# Two Helices Against a Greasy, Acid-Edged Groove: PIN Domain-Containing Protein

The target is PIN domain-containing protein from *Bacteroides caecimuris*. The site poses a mixed chemical problem. Leu28, Phe29, Pro31, Leu47, Leu74 and Leu78 offer greasy surface, while Glu99, Glu102, Glu106 and Asp109 line it with negative charge. A binder must cover the first without mishandling the second.

The structures and the binding outcomes described here all come from computation; nothing was measured in a laboratory.

Target sequence: MATLSKASVYTVAPTDSFFFDTNIWMLLFAPIANVNYHRQNIYGTLLSNIQNSNAKIKINSLVVSEFINAYLKLSFKLWQDASGNYSTEYKKDFKGTEEYLEAVEEAKDNIKVILGITQKITDGFISVNLDKIISDIIDRDFNDAYYIEMCKINKLKLVTDDSDLLSSTDDIEIITERKL

The binder is a 94-residue minibinder that meets the target with two helices and the loop between them. Each trial changes the working design, the best version so far.

Starting design: DDEDDEDDEEFEKLIEEVKQVLQRFAYLLIAIGSKAGIDPVEQLRKHVKAVKRMVKYFSGDEEQREKLFEVMDKVLEELLKKIEEHEKKKKKKK

Here is the predicted structure of the unmutated complex.
């Protein structure tokens, strides 16, 4: 069973190692799309407390890939909304536009900042229980199942605002402001 | 005229939400500061530019968009002053 700790009152220990789910990075760094200032303030304060300590935040390639894709997808959606033309396609119509190029530069800038405050780790492909990850995709996204297994083997505290992850039966610590 | 009042209230709510997002991001940059090896002034300016790009599709007409951008520029200057004040306090502590 996962151990749940409330993000707003979590006391950071200097020996803590955290893993932030991609949606937390989007909440903190993607502009306007996450106009939930209450949640931004809670997780931003947690990040500040971590930075004022010796605790670490780990990041892997899957999170970087997801952040970039989510940022560009958000920009594509907003670009479609502006024109009202929802028959447009990401590859055919959006890529190469000025809006796309600006979104790419923004995503690169945000990733640079994120990498500056985290420690890279491998995704541990040869070490994670891949059979379990694959069997779990009926109930949860592949990457979510992957992040749980990574946190288990690396003894990382998973920070997330995704209610689907809160029902995990795995023996990990989850830090969230979501209620069960 | 209830529609006009509601449109004004919605736009004022959008302005307030954008102010809060920018302010929170500035405080985040102060918190992660020199540990990340980033320039918080540069990053705040980049963030404001990104918000302007994304918000231009949410505003109603050109007049509302221009007012929102003016507010964002004023907030940016206020926040840059706060970042500079924090950097001065940090230097004095050293």
């Amino acid at each position: 069973m996962a151990t749940l700790s409330k993000a707003s009152v979590y006391t950071v220990a200097p020996t803590d190692s955290f893993f932030f789910d991609t949606n937390i990075w989007m909440l903190l760094f993607a502009p306007i799309a996450n106009v939930n200032y209450h949640r931004q303030n809670i997780y931003g304060t947690l990040l500040s407390n971590i930075q004022n300590s010796n605790a670490k935040i780990k990041i892997n390639s899957l999170v970087v890939s997801e952040f970039i894709n989510a940022y560009l997808k958000l920009s594509f959606k907003l670009w479609q909304d502006a024109s009202g033309n929802y028959s447009t396609e990401y590859k055919k119509d959006f890529k190469g536009t000025e809006e796309y190029l600006e979104a790419v530069e923004e995503a690169k800038d945000n990733i640079k900042v994120i990498l500056g405050i985290t420690q890279k780790i491998t995704d541990g492909f040869i070490s994670v229980n891949l059979d379990k990850i694959i069997s779990d995709i009926i109930d949860r996204d592949f990457n979510d199942a992957y992040y749980i297994e990574m946190c288990k083997i690396n003894k990382l505290k998973l920070v997330t605002d995704d209610s689907d992850l809160l029902s995990s039966t795995d023996d990990i610590e989850i830090i969230t402001e979501r209620k069960l | 005229d209830d529609e006009d009042d509601e449109d004004d209230e919605e736009f004022e709510k959008l302005i307030e939400e954008v102010k809060q997002v920018l302010q929170r991001f500035a405080y985040l940059l102060i918190a992660i500061g020199s540990k990340a090896g980033i320039d918080p002034v540069e990053q705040l300016r980049k963030h404001v530019k990104a918000v302007k790009r994304m918000v231009k599709y949410f505003s109603g007409d050109e007049e509302q968009r221009e007012k929102l951008f003016e507010v964002m520029d004023k907030v940016l200057e206020e926040l840059l002053k706060k970042i500079e004040e924090h950097e001065k306090k940090k230097k004095k502590k050293k």

## Trial 1: lysine 35 to isoleucine, lysine 56 to isoleucine

Lys35 sits in the binder's loop, where its side chain hydrogen-bonds to the backbone of the target's Gln51. Lys56, on helix 2, forms a salt bridge with Glu99. Both become isoleucine.

The pair is predicted to weaken binding greatly, so the working design stays as it was. Ile35 only grazes Gly116, Ile56 finds no lasting partner, and the binder's Arg53 also loses its hold on Glu99. A likely reason is that isoleucine cannot answer an acid's charge, though the two changes are not separated.

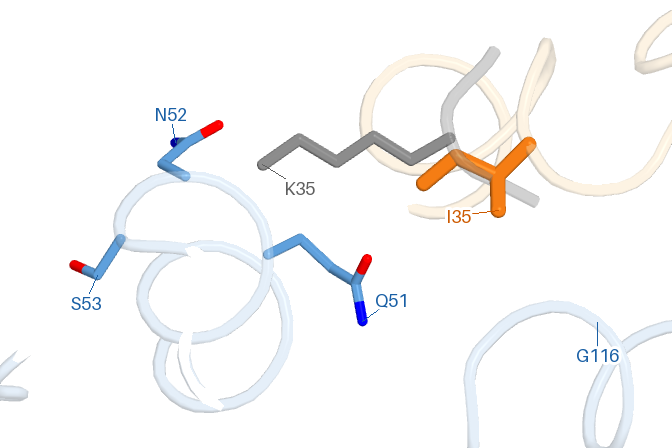
Lysine 35 to isoleucine, with the old side chain in gray, the new one in orange and target residues Gln51, Asn52, Ser53 and Gly116 in blue. Throughout, dashed lines are the polar contacts of just the one model drawn; the description keeps to bonds found in a majority of the models.

## Trial 2: glutamine 20 to histidine, arginine 24 to histidine

Both residues lie on helix 1. Gln20 rests against the target's Tyr37, and Arg24 against Gln40. Each becomes histidine.

This version scores above the working design in predicted binding and replaces it, so both histidines are carried forward. His20 keeps its contact with Tyr37. His24 still meets Gln40 and adds Leu28, both by packing and through a side-chain hydrogen bond to its backbone. Histidine's compact ring, part greasy and part polar, may suit this mixed patch, but the trial cannot say which change matters more.

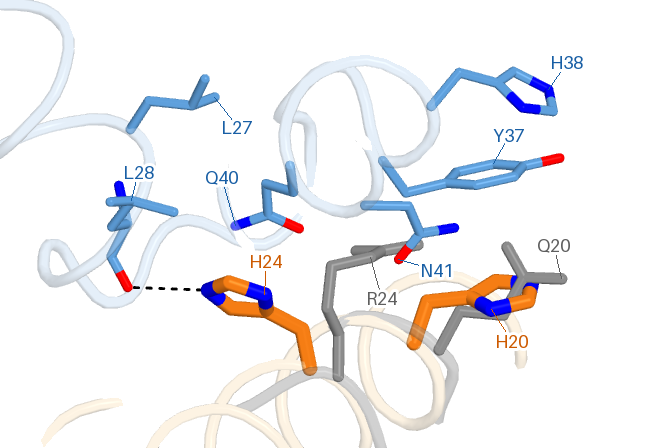
Arginine 24 to histidine and glutamine 20 to histidine, near target residues Leu28, Tyr37 and Gln40.

## Trial 3: lysine 46 to methionine, arginine 53 to glutamine

On helix 2, Lys46 pairs with the target's Asp109. Arg53 reaches further into the acidic edge: it forms salt bridges with Glu99 and Glu106, packs against Glu102 and Ala103, and hydrogen-bonds to Ser75. The changes are to methionine at 46 and glutamine at 53.

Predicted affinity decreases sharply, and the working design is kept. Neither new side chain can be placed reliably in the model, so no new contacts can be read. Both changes remove a positive charge facing acids, which probably contributes.

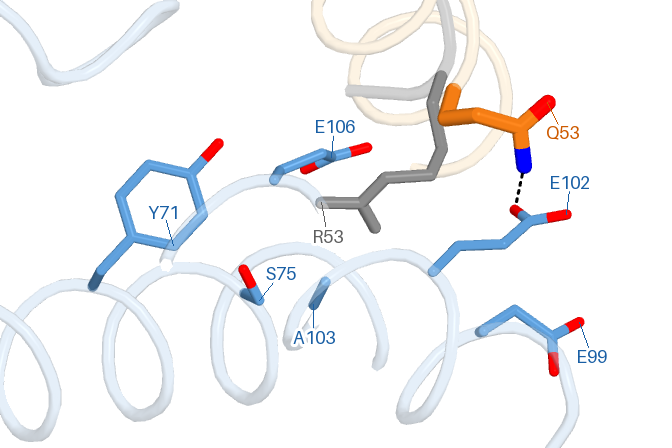
Arginine 53 to glutamine, near target residues Ser75, Glu99, Glu102 and Glu106.

## Trial 4: phenylalanine 25 to tyrosine, arginine 53 to tyrosine

Phe25, on helix 1, stacks against the target's Phe29. Arg53 is the same acid-facing residue as before. Both become tyrosine.

The double change is predicted to be strongly deleterious and is dropped. Tyr25 gives up Phe29 for a hydrogen bond to Asn110, while Tyr53 lies against Glu98 and Glu102. Elsewhere, the binder's Ala50 and Val51 lose Pro31. Tyrosine is neutral, so the salt bridges of Arg53 have no replacement; that plausibly hurts, but the effect of Tyr25 is not isolated.

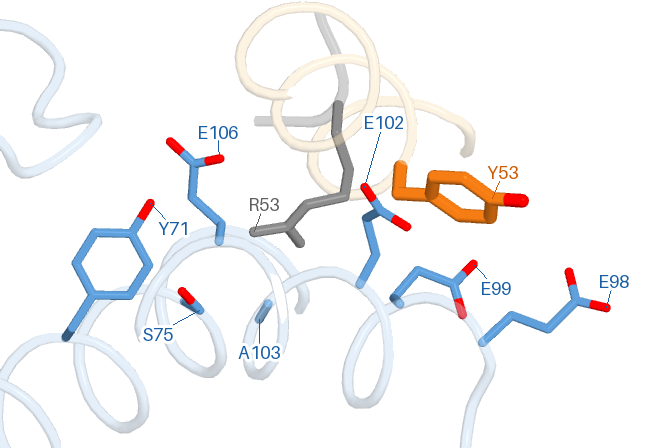
Arginine 53 to tyrosine, near target residues Glu98, Glu99, Glu102 and Glu106.

## Trial 5: isoleucine 38 to lysine, glutamine 43 to asparagine

Ile38, at the end of the loop, and Gln43, early in helix 2, both pack on the target's Val113. They become lysine and asparagine.

Together they are predicted to impair binding, and the working design stands. Lys38 makes no lasting contact and Asn43 scarcely reaches Val113. A charged side chain and a shortened polar one are probably poor company for valine.

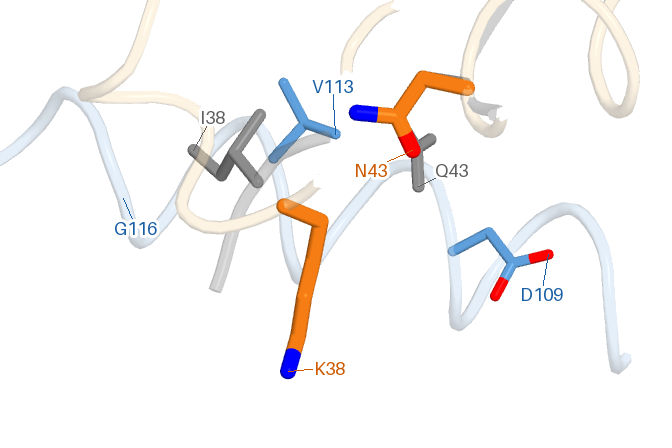
Glutamine 43 to asparagine and isoleucine 38 to lysine, near target residues Asp109, Val113 and Gly116.

## Trial 6: lysine 35 to leucine, methionine 54 to glutamine

In the working design Lys35 now has only a light contact with Gln51. Met54, on helix 2, fills a greasy pocket made by the target's Pro31, Tyr71, Leu74 and Leu78. The changes are to leucine and glutamine.

The result scores below the working design in predicted binding and is not adopted. Leu35 grazes Gly116 and Ile117. Gln54 keeps Pro31 and Leu78 and gains a side-chain hydrogen bond to the backbone of Ile32, but loses Tyr71 and Leu74. A polar side chain in a greasy pocket is the likelier problem, though not a proven one.

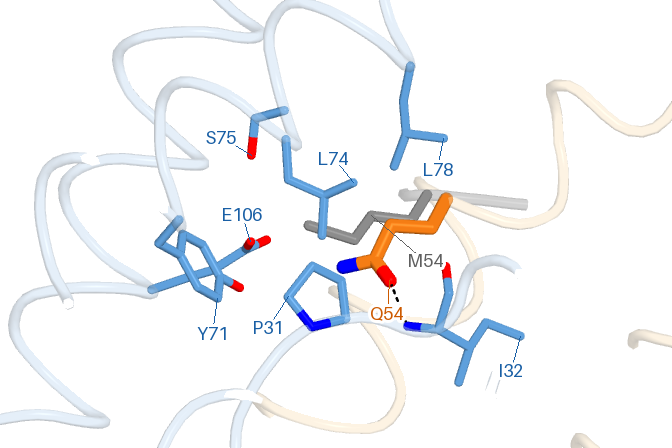
Methionine 54 to glutamine, near target residues Pro31, Ile32, Tyr71, Leu74 and Leu78.

## Trial 7: histidine 47 to valine, arginine 53 to glycine

His47, on helix 2, packs on the target's Pro31, and Arg53 holds its acidic neighbors. They become valine and glycine.

Binding is predicted to weaken greatly, so neither change is kept. The model places neither new residue with confidence. Glycine has no side chain with which to meet Glu99 or Glu106, a probable part of the loss.

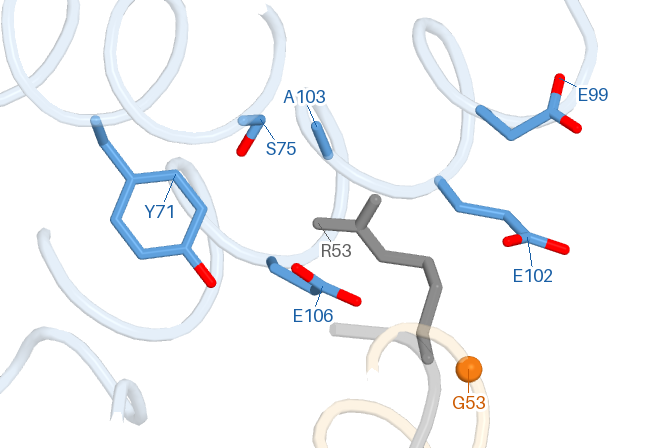
Arginine 53 to glycine, near target residues Ser75, Glu99, Glu102 and Glu106.

## Trial 8: lysine 35 to glycine, tyrosine 57 to arginine

Lys35 lightly touches Gln51 from the loop; Tyr57, on helix 2, packs on the target's Ala82. The changes are to glycine and arginine.

The pair is predicted to be neutral, and the working design is retained. Gly35 has no lasting contact, while Arg57 keeps Ala82 and adds Leu78. The long carbon chain of arginine may stand in for the tyrosine ring here.

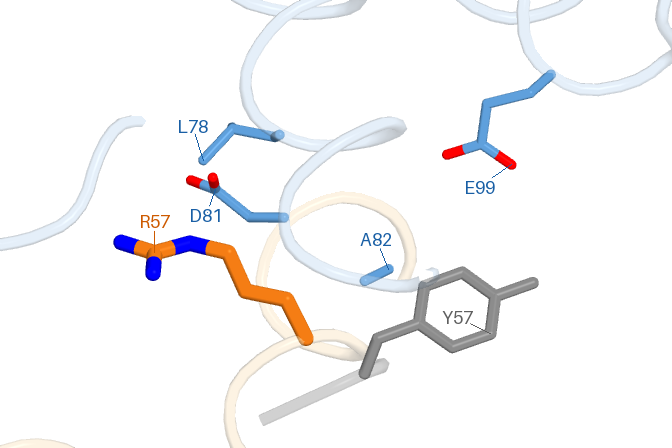
Tyrosine 57 to arginine, near target residues Leu78, Ala82 and Glu99.

## Trial 9: lysine 46 to aspartate

Lys46 forms a salt bridge with the target's Asp109. This single change reverses its charge.

It is predicted to weaken binding, and lysine stays. Asp46 now sits close to Asp109, so repulsion between like charges is the natural explanation.

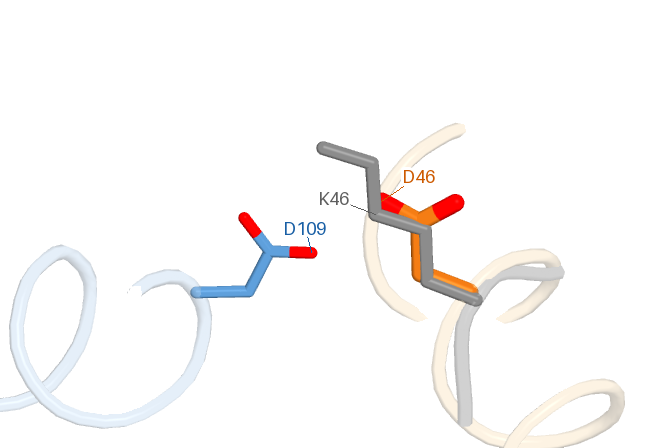
Lysine 46 to aspartate, facing target residue Asp109.

## Trial 10: phenylalanine 25 to leucine

Phe25 packs on the target's Phe29 from helix 1. Here it alone changes, to leucine.

Predicted affinity falls a long way, and phenylalanine remains. Leu25 merely brushes Leu28, and the binder's His24 shifts from Leu28 and Gln40 to Asn41. Leucine is smaller and lacks an aromatic ring, which may leave Phe29 poorly covered.

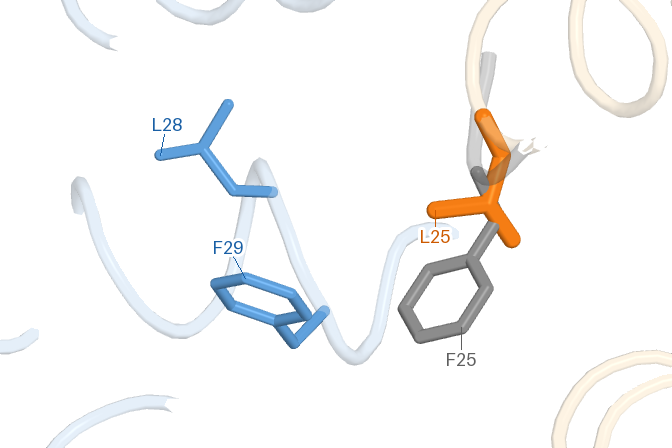
Phenylalanine 25 to leucine, near target residues Leu28 and Phe29.

## Trial 11: leucine 28 to methionine, isoleucine 32 to valine

Both residues are on helix 1. The binder's Leu28 packs on the target's Leu28, Phe29 and Leu47; Ile32 packs on Ile117. They become methionine and valine.

The pair is predicted to be deleterious and goes no further. Yet Met28 keeps all three partners, and Val32 adds Leu47 and Gln51 to Ile117. The contacts do not explain the loss.

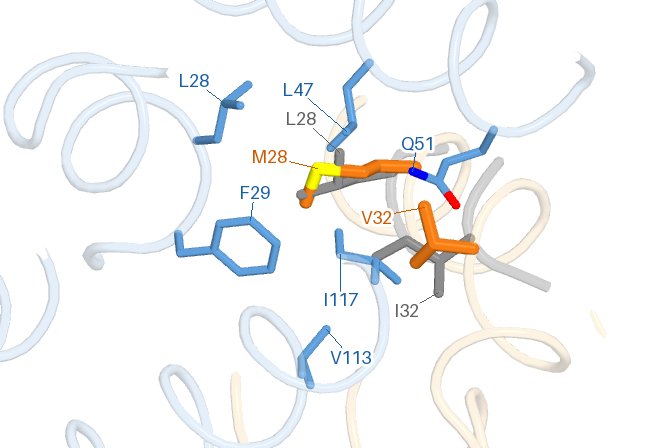
Leucine 28 to methionine and isoleucine 32 to valine, near target residues Leu28, Phe29, Leu47 and Ile117.

## Trial 12: leucine 28 to methionine, valine 51 to phenylalanine

Leu28 is in the same greasy patch, and Val51, on helix 2, packs on the target's Pro31. The changes are to methionine and phenylalanine.

This combination also scores below the working design in predicted binding, which stays unchanged. Phe51 still packs on Pro31. Met28 keeps Phe29 and Leu47 but loses the target's Leu28, and His24 drifts to Asn41. Whether either change drives that shift is unclear.

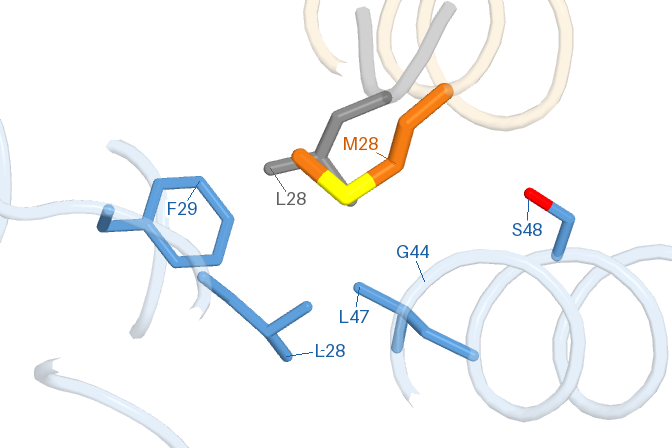
Leucine 28 to methionine, near target residues Leu28, Phe29 and Leu47.

## Trial 13: histidine 47 to tryptophan, methionine 54 to phenylalanine

His47 packs on the target's Pro31, and Met54 occupies the pocket of Pro31, Tyr71, Leu74 and Leu78. Both take on large aromatic side chains.

Together they are predicted to strengthen binding, and both join the working design. Trp47 packs on Phe29 and hydrogen-bonds to Asn110, while Phe54 keeps all four of methionine's partners. Broad aromatic surface probably suits this greasy area, though the two contributions cannot be split.

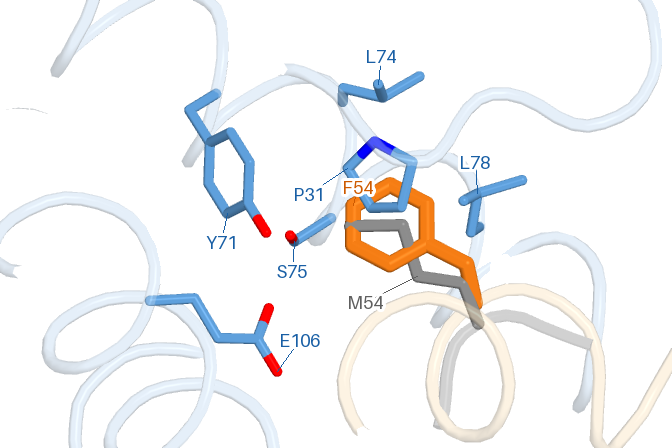
Methionine 54 to phenylalanine, near target residues Pro31, Tyr71, Leu74 and Leu78.

## Trial 14: aspartate 1 to serine, glutamate 17 to leucine

Asp1, at the binder's loose start, has no lasting contact. Glu17, on helix 1, packs on the target's Ala33. They become serine and leucine.

The predicted effect is a wash, so neither is carried forward. Ser1 remains without contact. Leu17 gains Ile32 and Val35, but the binder's Ala50, Val51 and Phe54 lose Pro31, which may cancel the benefit.

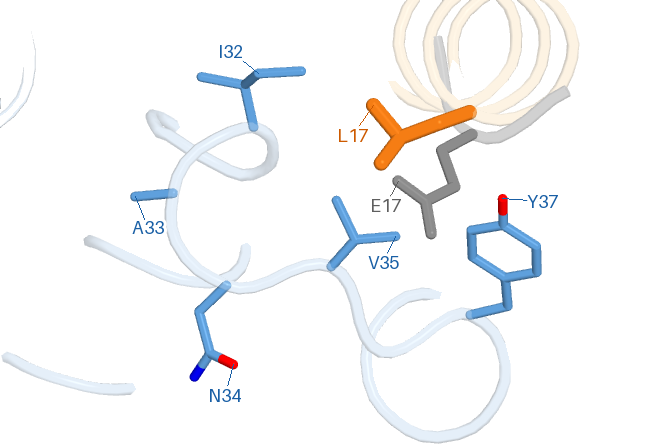
Glutamate 17 to leucine, near target residues Ile32, Ala33 and Val35.

## Trial 15: histidine 24 to leucine

His24, carried since trial 2, packs on the target's Leu28 and Gln40 and hydrogen-bonds to the backbone of Leu28. It alone becomes leucine.

The change is predicted to improve binding and enters the working design. Leu24 gives up the hydrogen bond, keeps both packing partners and adds Pro31. A fully greasy side chain probably matches Leu28 and Pro31 better.

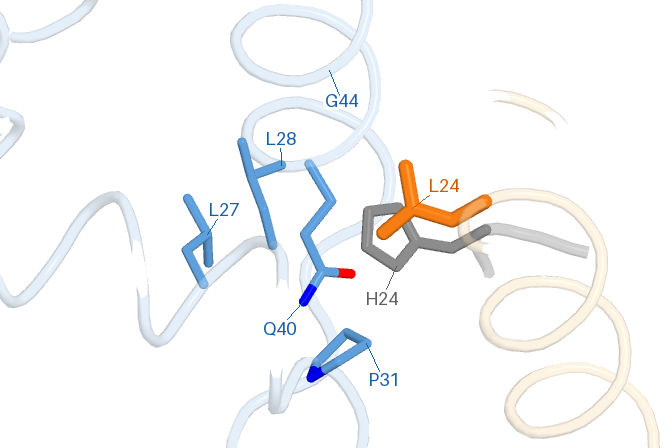
Histidine 24 to leucine, near target residues Leu28, Pro31 and Gln40.

## Trial 16: lysine 46 to aspartate

The change from trial 9 is made again, now in the current working design, where Lys46 still forms its salt bridge with Asp109.

It is predicted to impair binding severely, and lysine is kept. Asp46 again sits near Asp109, with like charges presumably repelling. The binder's Leu24 and Phe25 also lose Pro31.

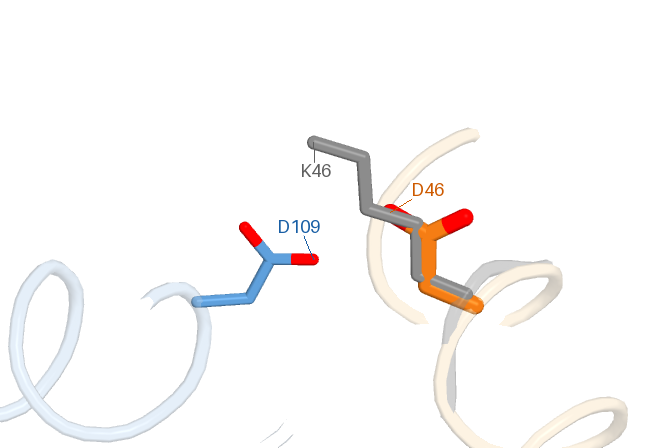
Lysine 46 to aspartate in the later working design, facing target residue Asp109.

## The best design

The best design is the one from trial 15. It carries four changes from the start: histidine 20, leucine 24, tryptophan 47 and phenylalanine 54. It is predicted to bind far more strongly than the starting design.

Final design: DDEDDEDDEEFEKLIEEVKHVLQLFAYLLIAIGSKAGIDPVEQLRKWVKAVKRFVKYFSGDEEQREKLFEVMDKVLEELLKKIEEHEKKKKKKK

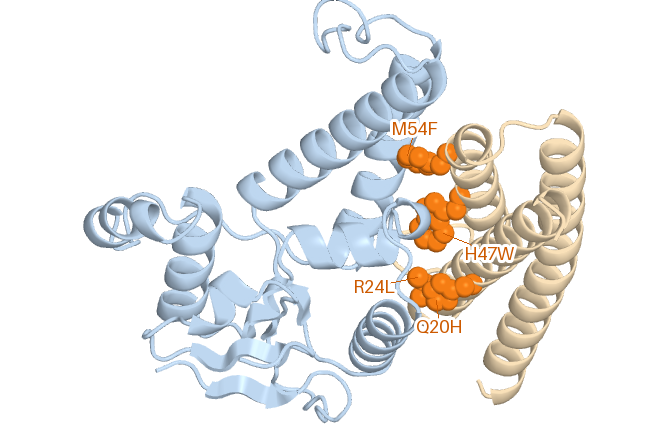
The whole final complex, target in pale blue and binder in pale orange, with the side chains that differ from the start shown as orange spheres.

## What this target wants from a binder

The predictions favor greasy side chains at the center and positive charge at the acidic edge. On helix 1, position 25 wants phenylalanine against Phe29: leucine alone costs a great deal, and tyrosine fares badly alongside another change. Position 24 favors leucine over histidine, beside Leu28 and Pro31. Leucine 28 is best left alone, since methionine appears in two losing pairs, though never by itself.

On helix 2, position 46 has the clearest charge rule: keep lysine opposite Asp109 and avoid aspartate, which loses on its own in two backgrounds. Arginine 53 looks equally important near Glu99 and Glu106; glutamine, tyrosine and glycine all accompany large losses, though always with a second change. Positions 47 and 54 favor tryptophan and phenylalanine as a pair, and glutamine at 54 is a doubtful choice.

Around Val113, keeping isoleucine 38 and glutamine 43 is the safer course, as their joint replacement loses. Position 35 looks more tolerant, since glycine there, together with arginine 57, is predicted to change little.